# Mutational analysis of a minibinder against a SIS domain-containing protein

The target was a SIS domain-containing protein from *Methanomethylophilus*.

Target sequence: MIPRLREYQSGIEDENSEAWNVANAVDGKVPVIYGTPDMEAVAVRMKNQLNENSKMVAFSGVLPEFNHNEIVGWYDDRQRRNFIPIVINDNSLEEIDKMVHATTDVLSSRGLRPVYIETCGECLLERMIFGIMVGDHISLYLAAIRGVDPCNVDPITDIKSRIKGVFSKRMFQ

Starting binder sequence: GFVDMFYEAADAAEEDEEEDPEAVASLLLDMRAGAKESGDVDDLDLIDWDALEEFYDEGDVRDLRAIVATLKRRAR

Folding the sequences together gives this model.
């Protein structure tokens, strides 16, 4: 696993990488990151990295739930032009693959194509770490494109100082 | 950040002959369990989360917790 992860990292850091192409596609839009069922945690992390590193509003969700409600919002809302759906696609199961294709077909019929991040790895853990690695790089590339400092988290420091001690008294007694 | 936890575990296992590097590497590799034949997911209950939070970023450890939860659900 570790030697393969180092190889993946080298490929992602290539100037013409998938991560760079996704970062350019996302720039100027509000990303909504969806994971296939096993990629929910990966989608949540990518959202958090876009918030912290790229200094942008982002949202996350999961693909099975998407087809129960969120797809209706994406179908014809003209405000969707300001948003870009991203799918972290782990289609290791045939039924997941079929669901992803069906979802893509419905959205495509309405002129919407999500950006896809395909997972890579020999086991679920490796594929989740790959997805995290790609998402982390996208967030840093977006920071560069947007001209922001990924190390600056002043709003987090500020809010933590204002609520210091509050939760220890009320939430954890 | 996050991937560095796995790289640091591998480097520590190589450098410290007095530690049990196989046990550290085995624990991290057992976290890959999502196939019934690849590992025992019950060993994921042995992870010392408080110790990890002392050495690694809080956000990275939170995300590792979520990965472990996914691996455990997938194994059932």
């Amino acid at each position: 696993m570790i030697p393969r992860l180092r190889e993946y990292q080298s490929g992602i850091e290539d100037e013409n990488s998938e991560a760079w192409n996704v970062a350019n596609a996302v720039d100027g839009k509000v990303p909504v990151i969806y994971g296939t069922p096993d990629m929910e945690a990966v989608a949540v992390r990518m959202k958090n990295q876009l918030n912290e590193n790229s200094k942008m509003v982002a949202f996350s969700g999961v693909l099975p739930e998407f087809n129960h409600n969120e797809i209706v919002g994406w179908y014809d809302d003209r405000q969707r032009r300001n948003f870009i759906p991203i799918v972290i696609n782990d289609n290791s199961l045939e039924e997941i693959d079929k669901m992803v294709h069906a979802t893509t077909d419905v959205l495509s019929s309405r002129g919407l194509r999500p950006v896809y991040i395909e997972t890579c790895g020999e086991c679920l853990l490796e594929r989740m770490i790959f997805g995290i690695m790609v998402g982390d790089h996208i967030s840093l590339y977006l920071a560069a494109i947007r001209g922001v400092d990924p190390c600056n988290v002043d709003p987090i420091t500020d809010i933590k100082s204002r609520i210091k001690g509050v939760f220890s008294k009320r939430m954890f007694q | 950040g996050f991937v560095d936890m796995f790289y640091e575990a591998a480097d520590a296992a190589e450098e410290d002959e007095e530690e049990d590097p196989e046990a550290v590497a085995s624990l991290l590799l057992d976290m890959r369990a999502g196939a019934k034949e690849s590992g025992d997911v019950d060993d994921l209950d042995l992870i010392d989360w408080d110790a990890l939070e002392e050495f690694y970023d809080e956000g990275d450890v939170r995300d590792l917790r979520a990965i472990v939860a996914t691996l455990k659900r997938r194994a059932r």

All structures and binding outcomes were computed predictions, not measurements.

## 1. F2W

Mutant F2W was predicted to be a far weaker binder than its parent, the starting design. Phe2, in the binder's first helix, had rested against target Arg45 and Ile132. With tryptophan there, no reliable binding pose emerged, suggesting that the site could not accommodate the larger ring. The mutation was discarded.

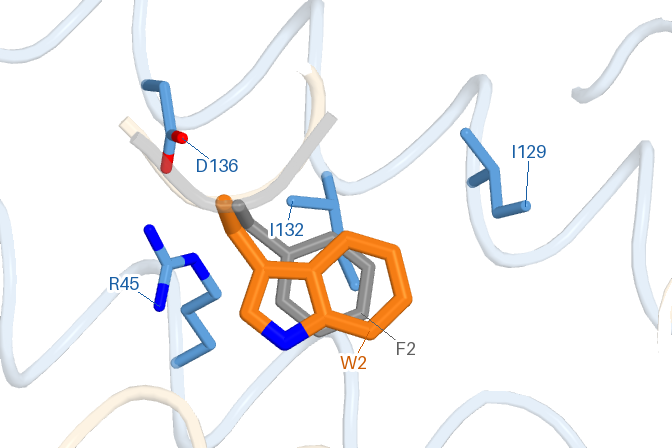
F2W beside target Arg45, Ile129, Ile132 and Asp136, with the old side chain in gray, the new one in orange and target residues in blue. Here and below, any dashes link polar atoms that lie close in one sampled model; the text follows the consensus of the predictions, so the two can differ.

## 2. R62W

The predicted effect of R62W was that binding became neither stronger nor weaker. Binder Arg62, in helix 5, had only grazed target Asn48, and tryptophan found no consistent partner. Apparently little was lost or gained at this peripheral position, and the parent was kept.

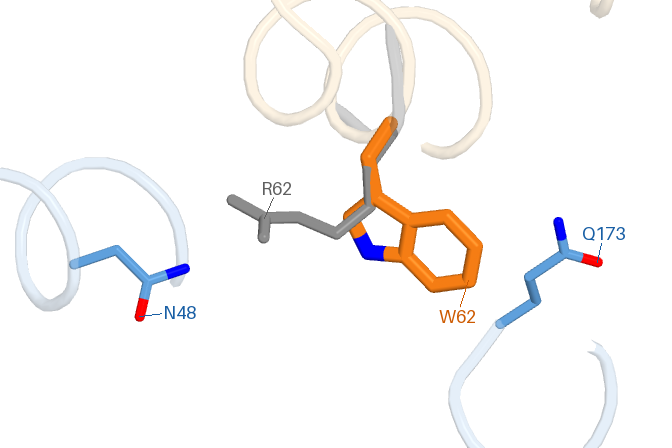
R62W with target Asn48 and Gln173.

## 3. F55R

Introducing F55R gave an improvement in predicted binding. Neither phenylalanine nor arginine at this helix 4 position made steady contact with the target, so the contacts did not explain the gain. The mutant became the parent.

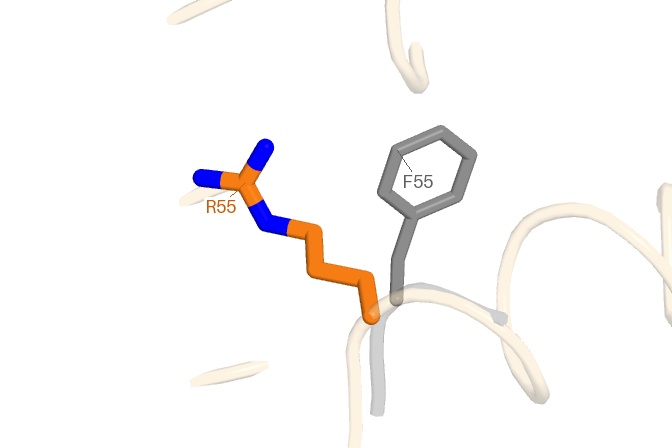
F55R, with no target residue near enough to be drawn.

## 4. E58Y and I67K

As a result of E58Y and I67K, both in helix 5, predicted affinity fell sharply. Binder Glu58 had only brushed target Lys160, whereas binder Ile67 had packed against target Met128. The mutant could not be placed reliably on the target. Burying a charged lysine against a nonpolar surface was a plausible cause, although the two mutations were not separated. Neither was retained.

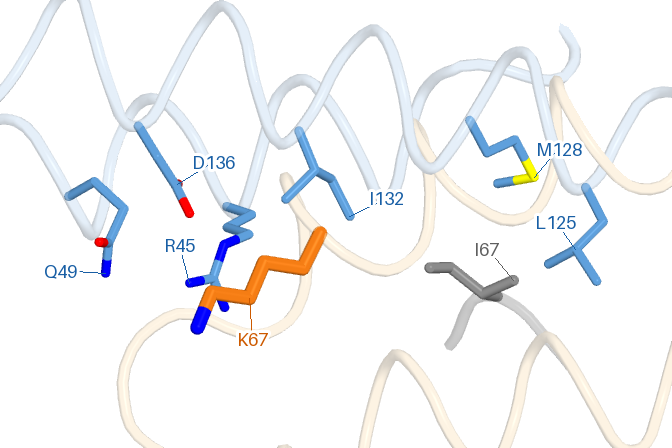
I67K laid onto the parent's pose, with target Arg45, Leu125, Met128 and Ile132 among the residues shown.

## 5. E14A

Modelled binding with E14A worsened greatly. Neither Glu14 nor its replacement in helix 1 touched the target consistently. Elsewhere, binder Phe2 gained contact with target Ile129, while binder Tyr7 lost its hydrogen bonds to target Gln9 and the backbone of target Leu5. The effect appeared indirect, and these shifts did not establish its cause. Glu14 was kept.

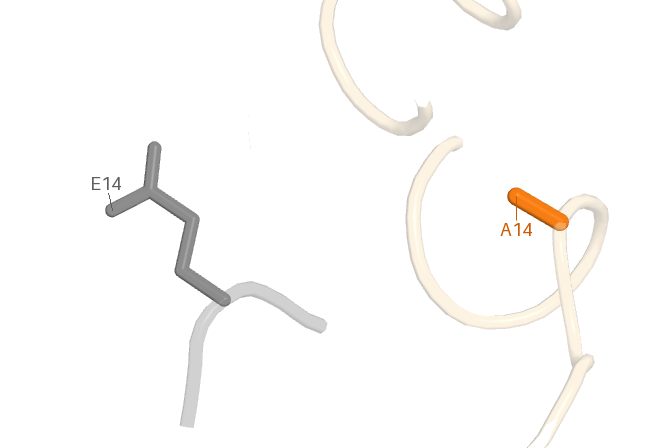
E14A, with the parent laid onto the mutant's pose and no target residue near enough to be drawn.

## 6. I67E

Mutant I67E behaved in the model as a severely compromised binder. Binder Ile67 had lain against target Met128, and replacing it with glutamate left no dependable pose. Together with the earlier lysine mutant, this suggested that the hydrophobic patch disfavored a charge of either sign. The parent was unchanged.

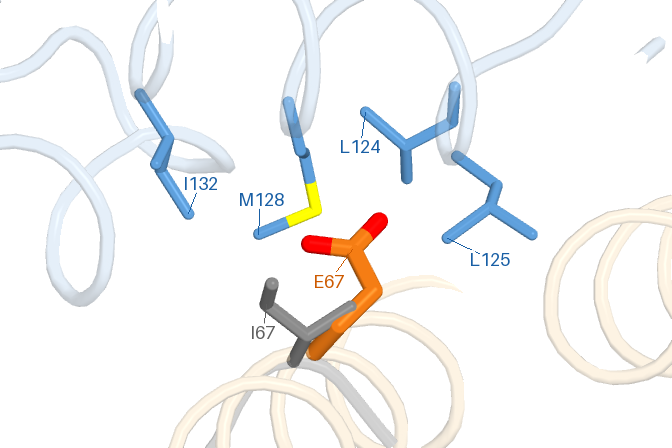
I67E laid onto the parent's pose, with target Leu124, Leu125, Met128 and Ile132.

## 7. F2Y

The expected effect of F2Y was much weaker binding. Whereas binder Phe2 had contacted target Arg45 and Ile132, tyrosine held no steady contact, and the binder shifted on the target. Because tyrosine differs only by a hydroxyl, the site probably lacked either room or a hydrogen-bonding partner for that group. Phe2 was retained.

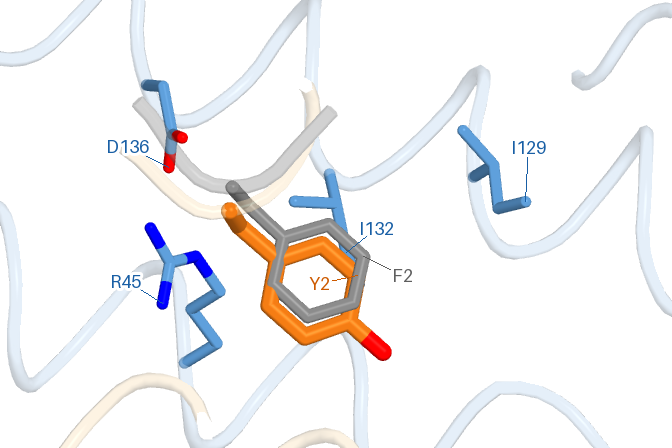
F2Y with target Arg45, Ile129, Ile132 and Asp136.

## 8. D60Y

Introducing D60Y produced a decline in predicted binding. Binder Asp60, in helix 5, had formed a salt bridge with target Arg45, while the uncharged tyrosine made no lasting contact. Binder Phe2 and Phe6 gained packing against target Ile129 and Ile2, respectively, but this apparently did not offset the missing charge pair. The mutation was dropped.

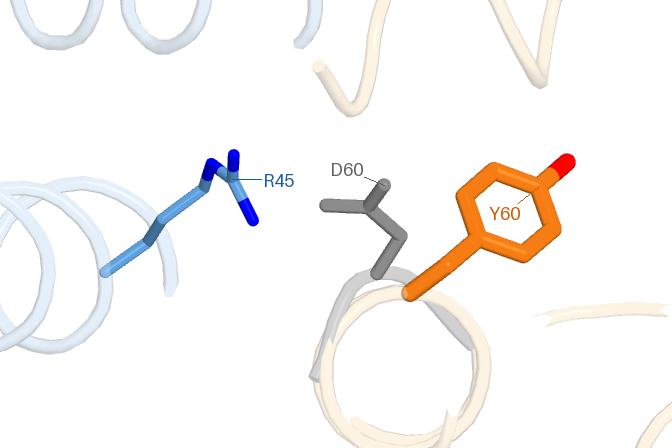
D60Y with target Arg45.

## 9. D30L and I67L

As a result of D30L and I67L, predicted affinity increased greatly. In binder helix 2, Asp30 had lacked a steady partner, whereas Leu30 reached target Leu125. In helix 5, Leu67 preserved the contact with target Met128 and extended to target Ile132. Binder Met31 also gained contact with target Ile2, and binder Leu71 with target Met128. Broader coverage of the target's nonpolar surface probably accounted for the gain, although neither mutation was tested alone. This double mutant, which also carried F55R, became the parent.

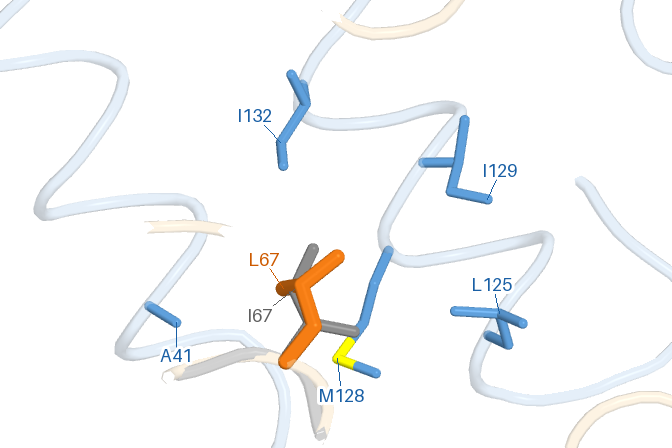
I67L with target Ala41, Leu125, Met128, Ile129 and Ile132.

## 10. E58T and T70L

The mutant carrying E58T and T70L was predicted to be a much poorer binder. In the new parent, Glu58 formed a salt bridge with target Lys160, and Thr70, also in helix 5, sat against target Asp38 and Met128. The mutant yielded no trustworthy pose. A larger, wholly nonpolar leucine may have fitted badly beside the charged Asp38, but its effect could not be separated from the removal of Glu58. Both mutations were discarded.

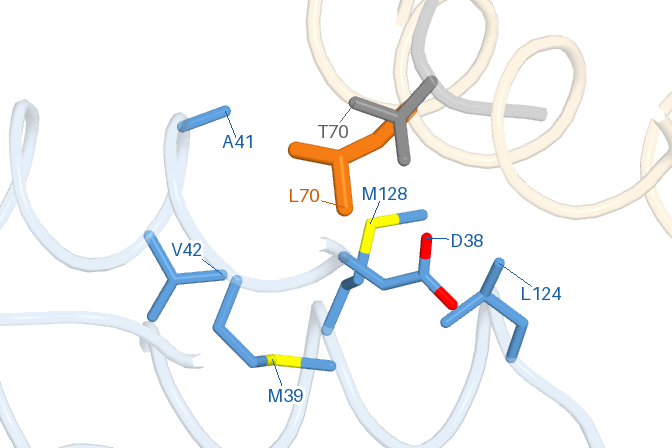
T70L laid onto the parent's pose, with target residues including Asp38, Leu124 and Met128.

## 11. F2M and E58Q

The computed effect of F2M with E58Q was far weaker binding. The mutations removed the binder's aromatic ring from target Arg45 and Ile132 and its negative charge from beside target Lys160, and no well-defined complex resulted. Given the earlier sensitivity of position 2, flexible methionine was the likelier cause, though this remained an inference. The parent was kept.

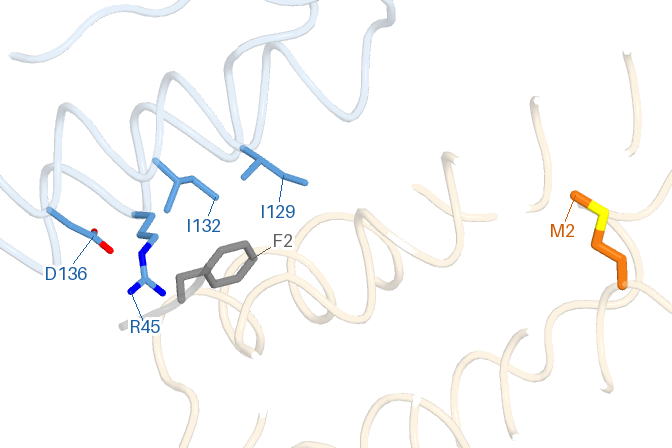
F2M laid onto the parent's pose, with target Arg45, Ile129, Ile132 and Asp136.

## 12. F2L and D60I

Introducing F2L and D60I led to a drop in predicted binding. Binder Leu2 maintained phenylalanine's contacts with target Arg45 and Ile132. However, binder Ile60 could not replace the salt bridge to Arg45, and binder Val3 lost contact with target Leu5. The resemblance to D60Y pointed to the missing charge pair, without excluding a cost from F2L. Neither mutation was carried forward.

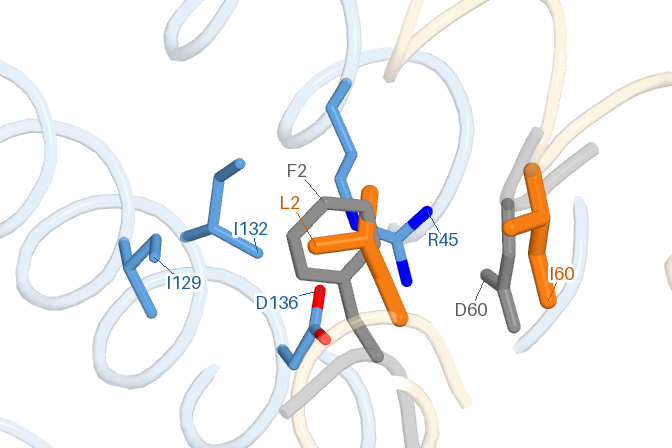
F2L and D60I with target Arg45, Ile129, Ile132 and Asp136.

## 13. L71Y

As a result of L71Y, computed affinity decreased steeply. Binder Leu71, in helix 5, had nestled against target Leu124, Leu125 and Met128. Tyrosine still touched the leucines but lost Met128, suggesting that a flat ring with a polar tip matched this patch less well than a branched aliphatic side chain. Leu71 was retained.

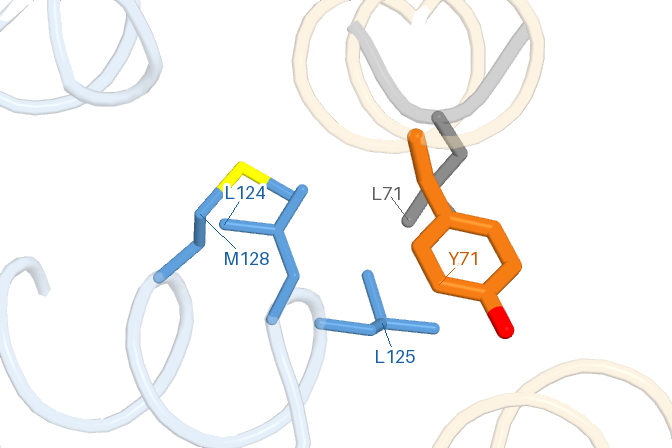
L71Y with target Leu124, Leu125 and Met128.

## 14. E58P and L67I

Predicted binding with E58P and L67I held at about the parent's level. Binder Pro58 gave up the salt bridge to target Lys160. The restored binder Ile67 touched target Met128 but not Ile132, and binder Leu71 lost its contact with Met128. The lost contacts therefore seemed dispensable, which hinted that D30L had supplied much of the gain in mutant 9, although the accompanying proline left this uncertain. The parent was unchanged.

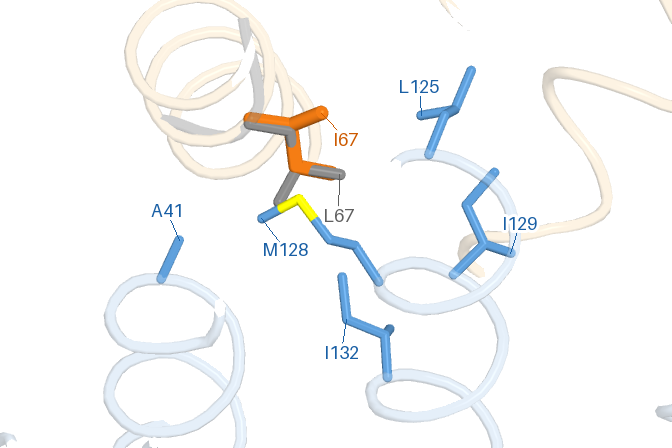
L67I with target Ala41, Leu125, Met128, Ile129 and Ile132.

## 15. Y7F

When Y7F was examined, the prediction was essentially no change in binding. Binder Tyr7, in helix 1, had packed against target Ile2, Leu5 and Arg6, with hydrogen bonds to target Gln9 and the backbones of Leu5 and Arg6. Phenylalanine kept the packing without the hydrogen bonds. The ring thus appeared sufficient, making the loss of such bonds an unlikely explanation for the E14A result. The parent was kept.

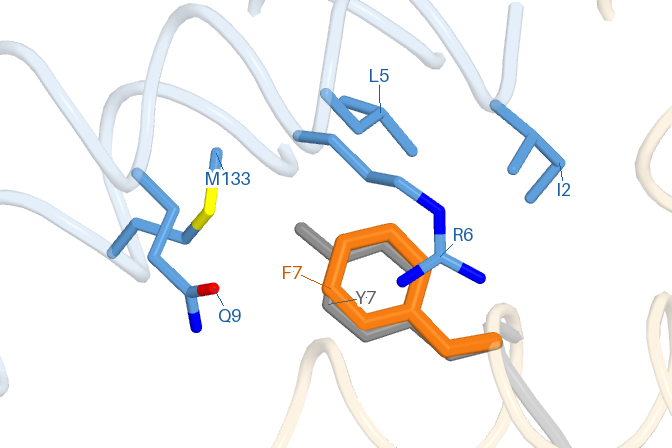
Y7F with target Ile2, Leu5, Arg6, Gln9 and Met133.

## Final design and target preferences

The best design was mutant 9, which carried D30L, F55R and I67L. It had a confidently modelled interface and was predicted to bind far better than the starting design.

Final binder sequence: GFVDMFYEAADAAEEDEEEDPEAVASLLLLMRAGAKESGDVDDLDLIDWDALEERYDEGDVRDLRALVATLKRRAR

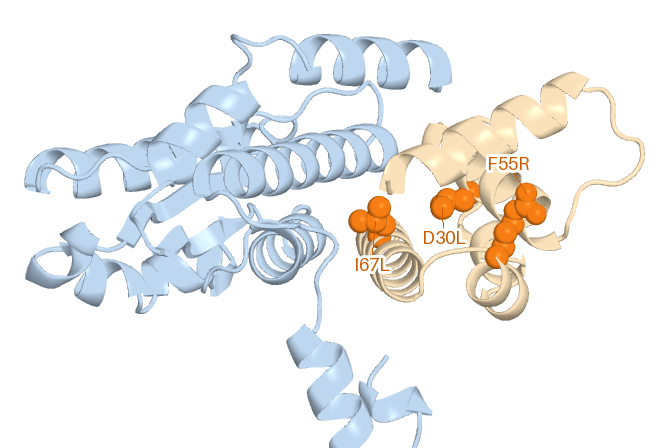
The whole final complex, with the target in pale blue, the binder in pale orange and the side chains introduced by D30L, F55R and I67L as orange spheres.

The predictions favored well-fitted nonpolar side chains over target Leu124, Leu125, Met128 and Ile132. On the binder, this meant phenylalanine at position 2, leucine or isoleucine at 67, leucine at 71 and probably leucine at 30. Either tyrosine or phenylalanine at binder position 7 served to cover the target's N-terminal helix.

Among polar positions, the predictions favored binder Asp60 opposite target Arg45, whereas the salt bridge from binder Glu58 appeared optional. Binder Glu14 and Arg55 were preferred despite having no steady target contact. Binder Asp11, Asp63 and Arg74 formed salt bridges with target Arg6, Arg45 and Asp38, respectively, but their importance was untested.

The predictions disfavored tryptophan or tyrosine at binder position 2, a charge at 67, tyrosine at 71, alanine at 14 and loss of the acid at 60. Methionine at 2 and leucine at 70 were also suspect, although each was seen only alongside another mutation.